Interviewer: What is the target, and where does the binder sit?

Designer: It is an OmpR family DNA-binding response regulator from Bacteroidota, possibly just one domain. A 63-residue helical minibinder covers a site formed by helices and a loop, with nonpolar side chains among charged ones.

Interviewer: The target sequence is: MKNVALIIDDEKDTCLLLKHFLKRKGIYSYYALTLQEGVGKAMEVKPNWLFLDNNLPDGFGLDRVKEIKSLSPNSKIIMISAMGNLFELASSAGADSFIEKPLDFNKIEKSMAL

The starting binder is: MRKEYKEIEKVFKEKAKKLSSMSIALALYHLLVKGGSPEESVDQIIEKKKQGKTTEEILNWID

Computed backbone of the complex, before any changes:
């Protein structure tokens, strides 16, 4: 079974940090720096986990959660945001977990069910 | 781990360094991988940034 993640975040440093952390857990990851690129990769890769930032240069991740679930129904969508008040909206849209920035590696592991 | 986050924040503030989400995250990652103390991790991240290292270079160095 593949252990693959997709990281959608316009901050490349955040993507690299997550990629390094996930690699130590045996999880290969792709990343996308825009929402449109990320949605396309979700359809192509069909990752087990999808980390989705809300504030992206070409839109809000929250607005694409339902589409991503349709394109990759087996992906666990973990939203990451600096704004903690989005939990209810993210859950209603179909996100499986929500993590407030700054990144906490214990919360990341729990959200992935590792 | 929430405790470690707060300790890393405190150490950055005590050292009068610019507090950024990425610097905190890098120090947390260093602490996770190398162990030791929050102060040691903060010192290492500060030193690498003074050397002009990028985030990618720091991450490769930690791993």
């Amino acid at each position: 079974m593949k252990n693959v993640a997709l990281i959608i975040d316009d901050e490349k440093d955040t993507c690299l940090l997550l990629k390094h952390f996930l690699k130590r857990k045996g999880i290969y990851s792709y990343y996308a720096l825009t929402l449109q690129e990320g949605v396309g990769k979700a359809m192509e890769v069909k990752p087990n986990w999808l980390f989705l930032d809300n504030n992206l240069p070409d839109g809000f991740g929250l607005d694409r959660v339902k589409e991503i679930k349709s394109l990759s129904p087996n992906s666990k969508i973990i939203m990451i945001s600096a704004m903690g008040n989005l939990f209810e909206l993210a859950s209603s849209a179909g996100a499986d977990s929500f993590i407030e920035k700054p990144l906490d590696f214990n919360k990341i592991e729990k959200s992935m069910a590792l | 781990m929430r405790k470690e986050y707060k300790e890393i924040e405190k150490v950055f503030k005590e050292k009068a360094k610019k507090l950024s989400s990425m610097s905190i995250a890098l120090a947390l990652y260093h602490l996770l991988v190398k162990g030791g103390s929050p102060e040691e991790s903060v010192d290492q991240i500060i030193e690498k940034k003074k050397q002009g290292k990028t985030t990618e270079e720091i991450l490769n160095w930690i791993d």

How should we read the comparisons?

Designer: All structures and binding effects here are computed predictions, not laboratory measurements. Each variant is compared with the baseline, the best design so far.

Interviewer: What does Ala25Leu do in the binder's second helix?

Designer: Ala25 only grazes target Leu17 and Phe105. The variant is a better predicted binder and becomes the baseline. Leucine rests against target Leu17 and Leu103, probably filling nonpolar space that alanine leaves open. Binder Met1 also reaches target Phe105.

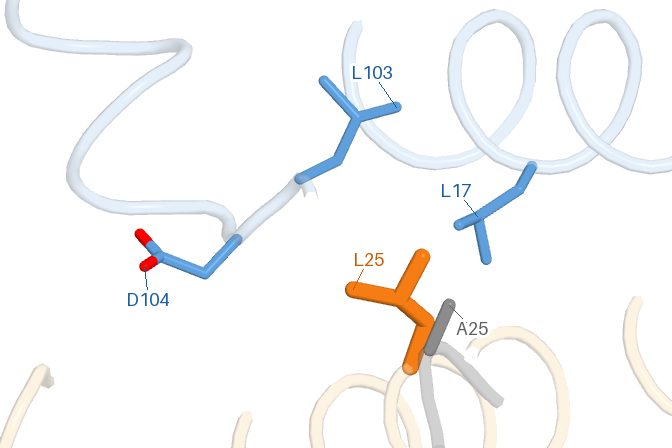
Ala25Leu near target Leu17, Leu103 and Asp104, with the old side chain gray, the new one orange and target residues blue. In every panel, a dashed line is a polar contact in that particular model; the text follows the consensus of the predictions, so the two can differ.

Interviewer: And Ser23Ala, in the same helix?

Designer: Ser23 has no lasting target contact. The substitution is predicted to be harmless, without benefit, so the baseline stays. Alanine makes no contact either.

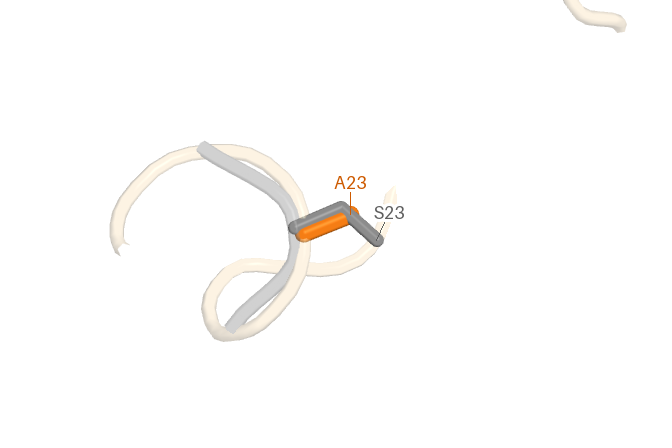
Ser23Ala, with no target residue close enough to draw.

Interviewer: What about Leu31Trp, Val42Ala and Trp61Glu together?

Designer: These lie in the second, third and fourth helices, none engaging the target. The calculation favors the trio, and it carries forward. The new residues also stay off the target, but binder Met1, Leu25 and Leu26 gain contacts with target Asp104, Phe105 and Leu17, respectively. The effect may be indirect, and no single substitution can be credited.

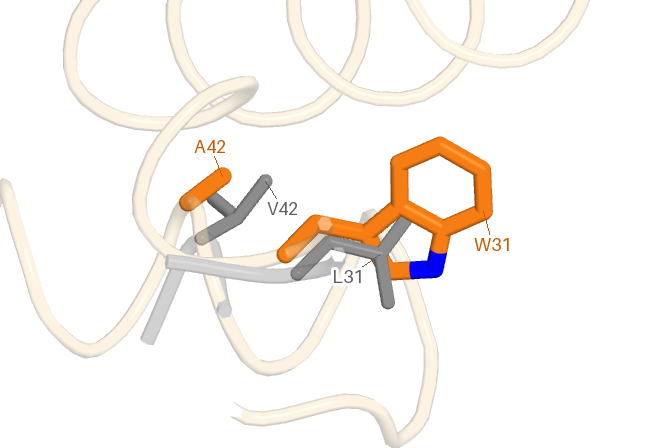
Leu31Trp and Val42Ala, with no target residue in range.

Interviewer: How does Ser23Ala fare on this baseline?

Designer: Ser23 still lacks a target partner. Predicted binding is about the same, so serine stays. Alanine again adds no contact.

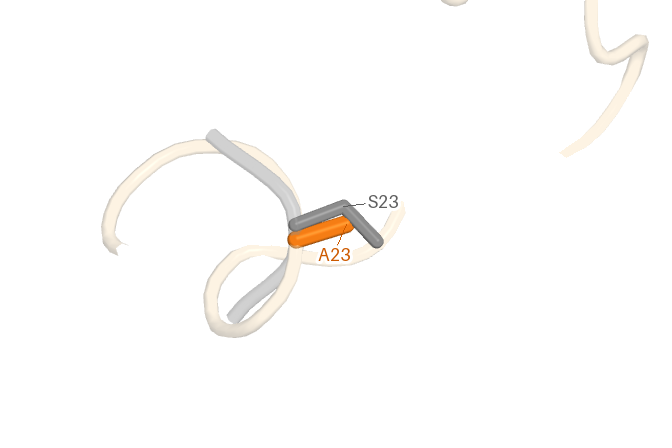
Ser23Ala, with no target residue nearby.

Interviewer: And Met1Ile, at the binder's tip?

Designer: Met1 lies against target Asp104, Phe105 and Asn106. This variant is a poorer predicted binder and is dropped. Isoleucine misses Asp104, while binder Met22 trades target Leu17 for Thr14. Methionine's longer, flexible chain may follow this surface better.

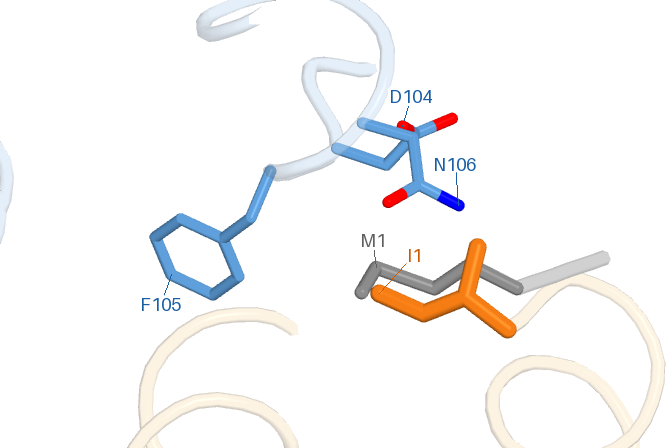
Met1Ile beside target Asp104, Phe105 and Asn106.

Interviewer: What does Ser20Thr do?

Designer: Ser20 occupies a binder loop, off the interface. The calculation is indifferent, and the baseline stands. Threonine's extra methyl group finds no target partner.

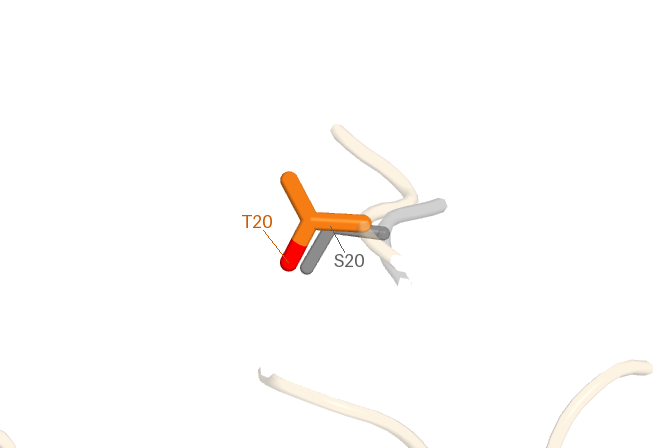
Ser20Thr, with no target residue in range.

Interviewer: What about Met22Ser, Leu28Trp and Thr55Gly?

Designer: In the second helix, Met22 touches target Asp13 and Leu17, and Leu28 meets target Phe105. Thr55, in the fourth, hydrogen-bonds to target Asp13. The set is strongly disfavored by the calculation. Tryptophan reaches target Asp104 as well as Phe105, but binder Met1 loses both, and binder Leu25 loses Phe105. Serine and glycine only skim the target, and the hydrogen bond disappears. Both shortening and crowding could contribute.

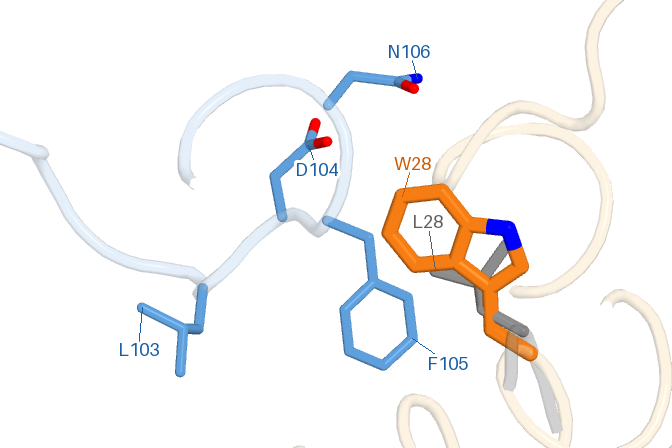
Leu28Trp beside target Leu103, Asp104, Phe105 and Asn106.

Interviewer: And Pro38Leu, in the third helix?

Designer: Pro38 has no stable target contact. The substitution is predicted to be helpful and joins the baseline. Leucine stays off the target too, but binder Met1 gains a backbone hydrogen bond to target Asp104. Binder Met22 and Tyr29 pick up target Thr14 and Leu17, respectively, while binder Leu25 and Leu26 release target Phe105 and Leu17. Replacing rigid proline may let the helices settle differently.

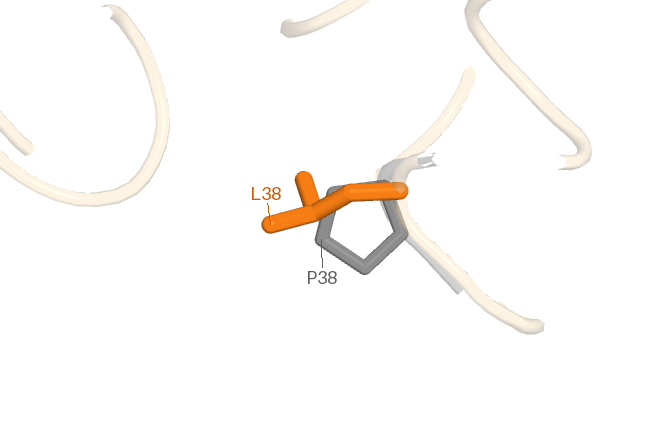
Pro38Leu, with no target residue nearby.

Interviewer: How do Leu25Asn, His30Leu and Lys50Asn fare?

Designer: Leu25 contacts target Leu17 and Leu103, while His30 and Lys50, in the second and third helices, have no target partner. The result is a poorer predicted binder. Asparagine only brushes the patch. Binder Tyr29 and Leu59 gain hydrogen bonds, but Tyr29 loses target Arg24 and binder Met22 loses target Leu17. Lost nonpolar contact is a plausible cause, though no substitution is isolated.

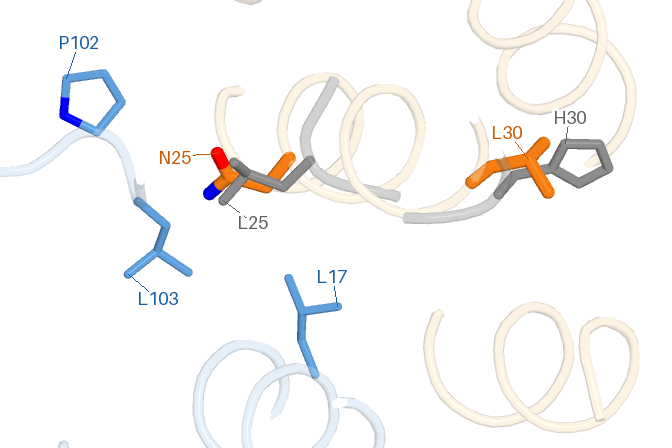
Leu25Asn and His30Leu, with target Leu17, Pro102 and Leu103.

Interviewer: What about Lys13Leu, in the first helix?

Designer: Lys13 sits outside the interface. The calculation disfavors the change. Leucine makes no target contact, yet binder Met1 loses its hydrogen bond to target Asp104. The contacts do not explain that link.

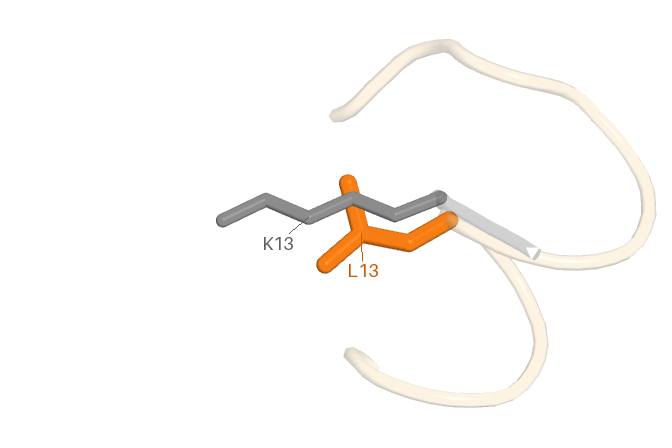
Lys13Leu, with no target residue in range.

Interviewer: And Ser21Val?

Designer: Ser21, early in the second helix, has no persistent target contact. The change is predicted to be neutral and is not kept. Valine grazes target Pro102, apparently too lightly to matter.

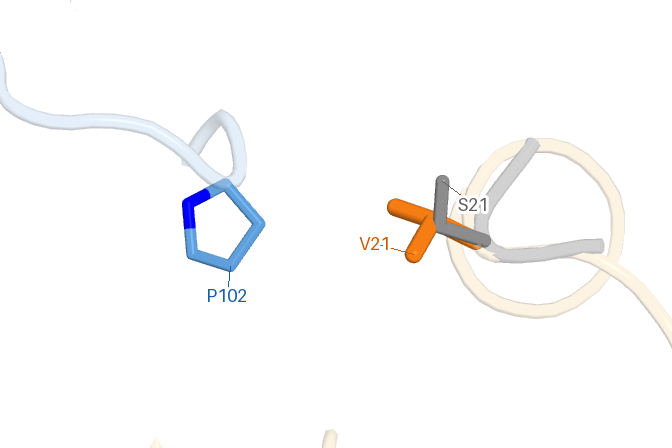
Ser21Val near target Pro102.

Interviewer: What happens with Arg2Lys, Lys6Glu and Met22Ile?

Designer: Arg2 and Lys6, in the first helix, hold no target contact, whereas Met22 spans target Asp13, Thr14 and Leu17. The combination is predicted to be harmful. Isoleucine misses Thr14. Target Leu17 gains binder Leu26 but loses binder Leu25 and Tyr29, and binder Met1's hydrogen bond goes. Branching at position 22 may shift the fit, though the other substitutions could matter too.

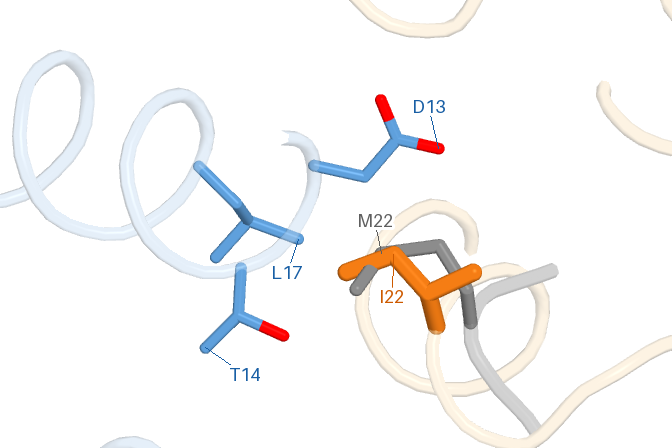
Met22Ile beside target Asp13, Thr14 and Leu17.

Interviewer: And Tyr5Trp, Tyr29Asn and Thr55Ala?

Designer: Tyr5, in the first helix, rests on target Pro102. Tyr29, in the second, touches target Leu17, His20, Phe21, Arg24 and Phe105, and hydrogen-bonds to the His20 backbone. Thr55 bonds to target Asp13. This is a far poorer predicted binder. It cannot be placed reliably on the target, so its contacts are unknown. Losing Tyr29's broad reach is one possible cause.

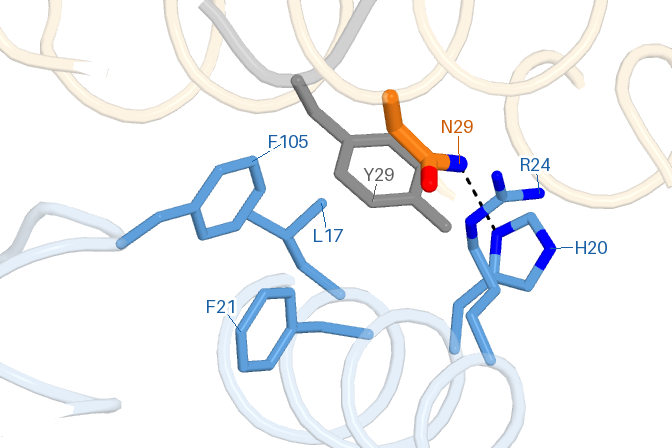
Tyr29Asn with target Leu17, His20, Phe21, Arg24 and Phe105.

Interviewer: What does Tyr5Leu do alone?

Designer: Tyr5's partner is target Pro102. The calculation strongly disfavors the substitution. Leucine leaves Pro102 and merely skims target Asp104, which loses its hydrogen bond with binder Met1. Aromatic rings often stack well on proline, and leucine probably cannot reproduce that fit.

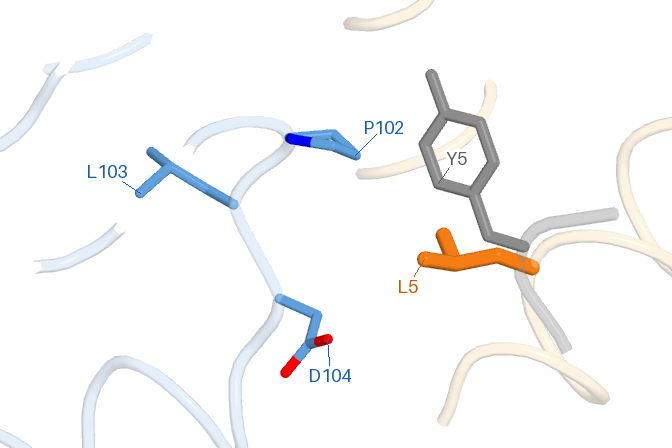
Tyr5Leu near target Pro102, Leu103 and Asp104.

Interviewer: How about Leu25Asp?

Designer: Leu25 nestles against target Leu17 and Leu103. Aspartate is predicted to be very harmful. It touches the same residues, so the likely cost is burying a charge against nonpolar side chains. That fits leucine also outperforming small alanine and the variant carrying polar asparagine.

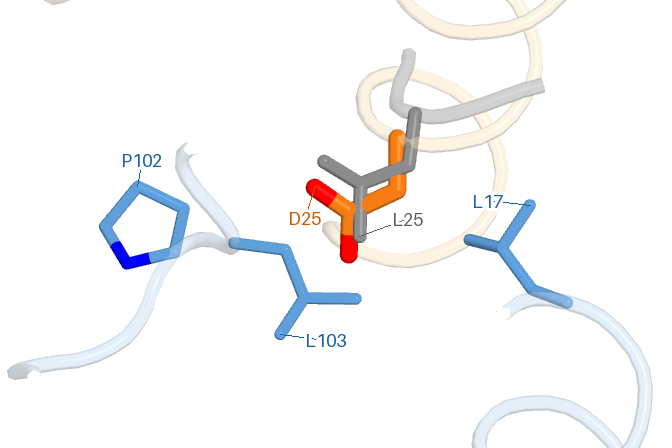
Leu25Asp beside target Leu17, Pro102 and Leu103.

Interviewer: And Tyr29Val?

Designer: Tyr29 bridges target Phe105 and the target helix bearing Leu17, His20, Phe21 and Arg24. Valine makes a much poorer predicted binder. It keeps only Phe105 and cannot supply the hydrogen bond. Contacts shift elsewhere too, with binder Met1 leaving target Asp104 and binder Tyr5 leaving target Pro102. Tyrosine's ring and hydroxyl probably help position the whole binder.

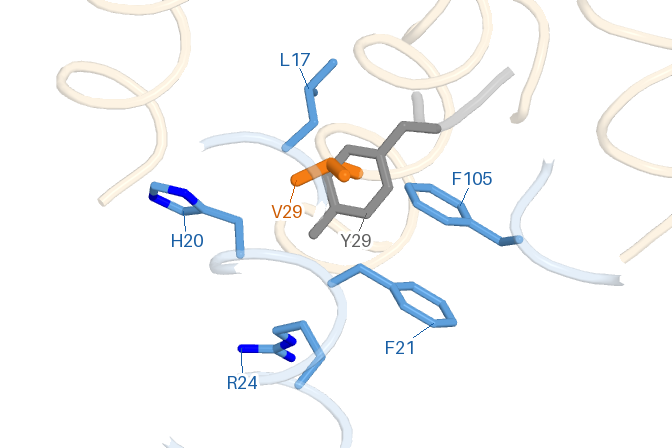
Tyr29Val with target Leu17, His20, Phe21, Arg24 and Phe105.

Interviewer: What about Tyr29Gln, Glu56Leu and Asp63Glu?

Designer: Tyr29 forms that same bridge, and Glu56, in the fourth helix, touches target Leu16. Terminal Asp63 hydrogen-bonds to target His20 and forms a salt bridge with target Arg24. The set is heavily disfavored by the calculation. No dependable bound arrangement emerges. Losing the tyrosine ring may contribute, as with valine, but the three effects cannot be separated.

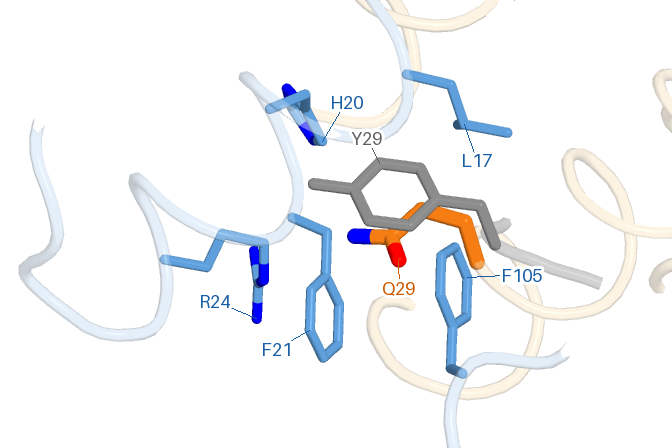
Tyr29Gln with target Leu17, His20, Phe21, Arg24 and Phe105.

Interviewer: Which design is best overall?

Designer: The one carrying Ala25Leu, Leu31Trp, Pro38Leu, Val42Ala and Trp61Glu. It is a far better predicted binder than the start, with a confidently modelled interface.

Its sequence is: MRKEYKEIEKVFKEKAKKLSSMSILLALYHWLVKGGSLEESADQIIEKKKQGKTTEEILNEID

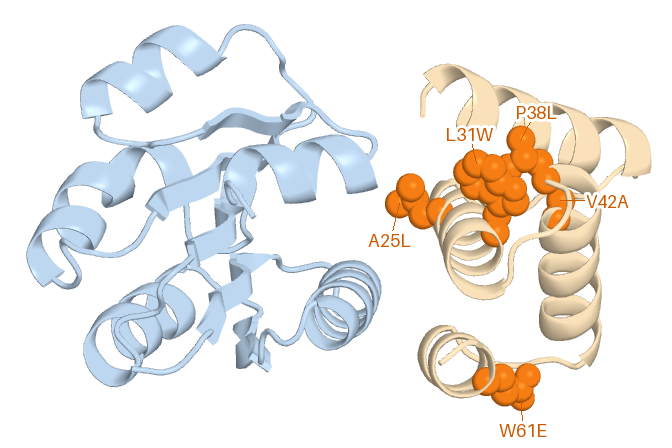
The final complex, with the target pale blue, the binder pale orange and side chains that differ from the start as orange spheres.

Interviewer: What does this target want from a binder?

Designer: The predictions favor tyrosine at binder position 29, with its ring across the site and its hydroxyl on the target His20 backbone. They also favor nonpolar leucine at 25 against target Leu17 and Leu103, aromatic tyrosine at 5 on target Pro102, and flexible methionine at 1 along target Asp104 to Asn106.

Binder Met22 supplies a long nonpolar chain, Thr55 a hydroxyl for target Asp13, and Asp63 an acid for target His20 and Arg24, though support for these comes only from combined substitutions. Positions outside the interface can help, harm or do nothing. The predictions argue most clearly against putting an acid at 25 or trading either interface tyrosine for a smaller aliphatic side chain.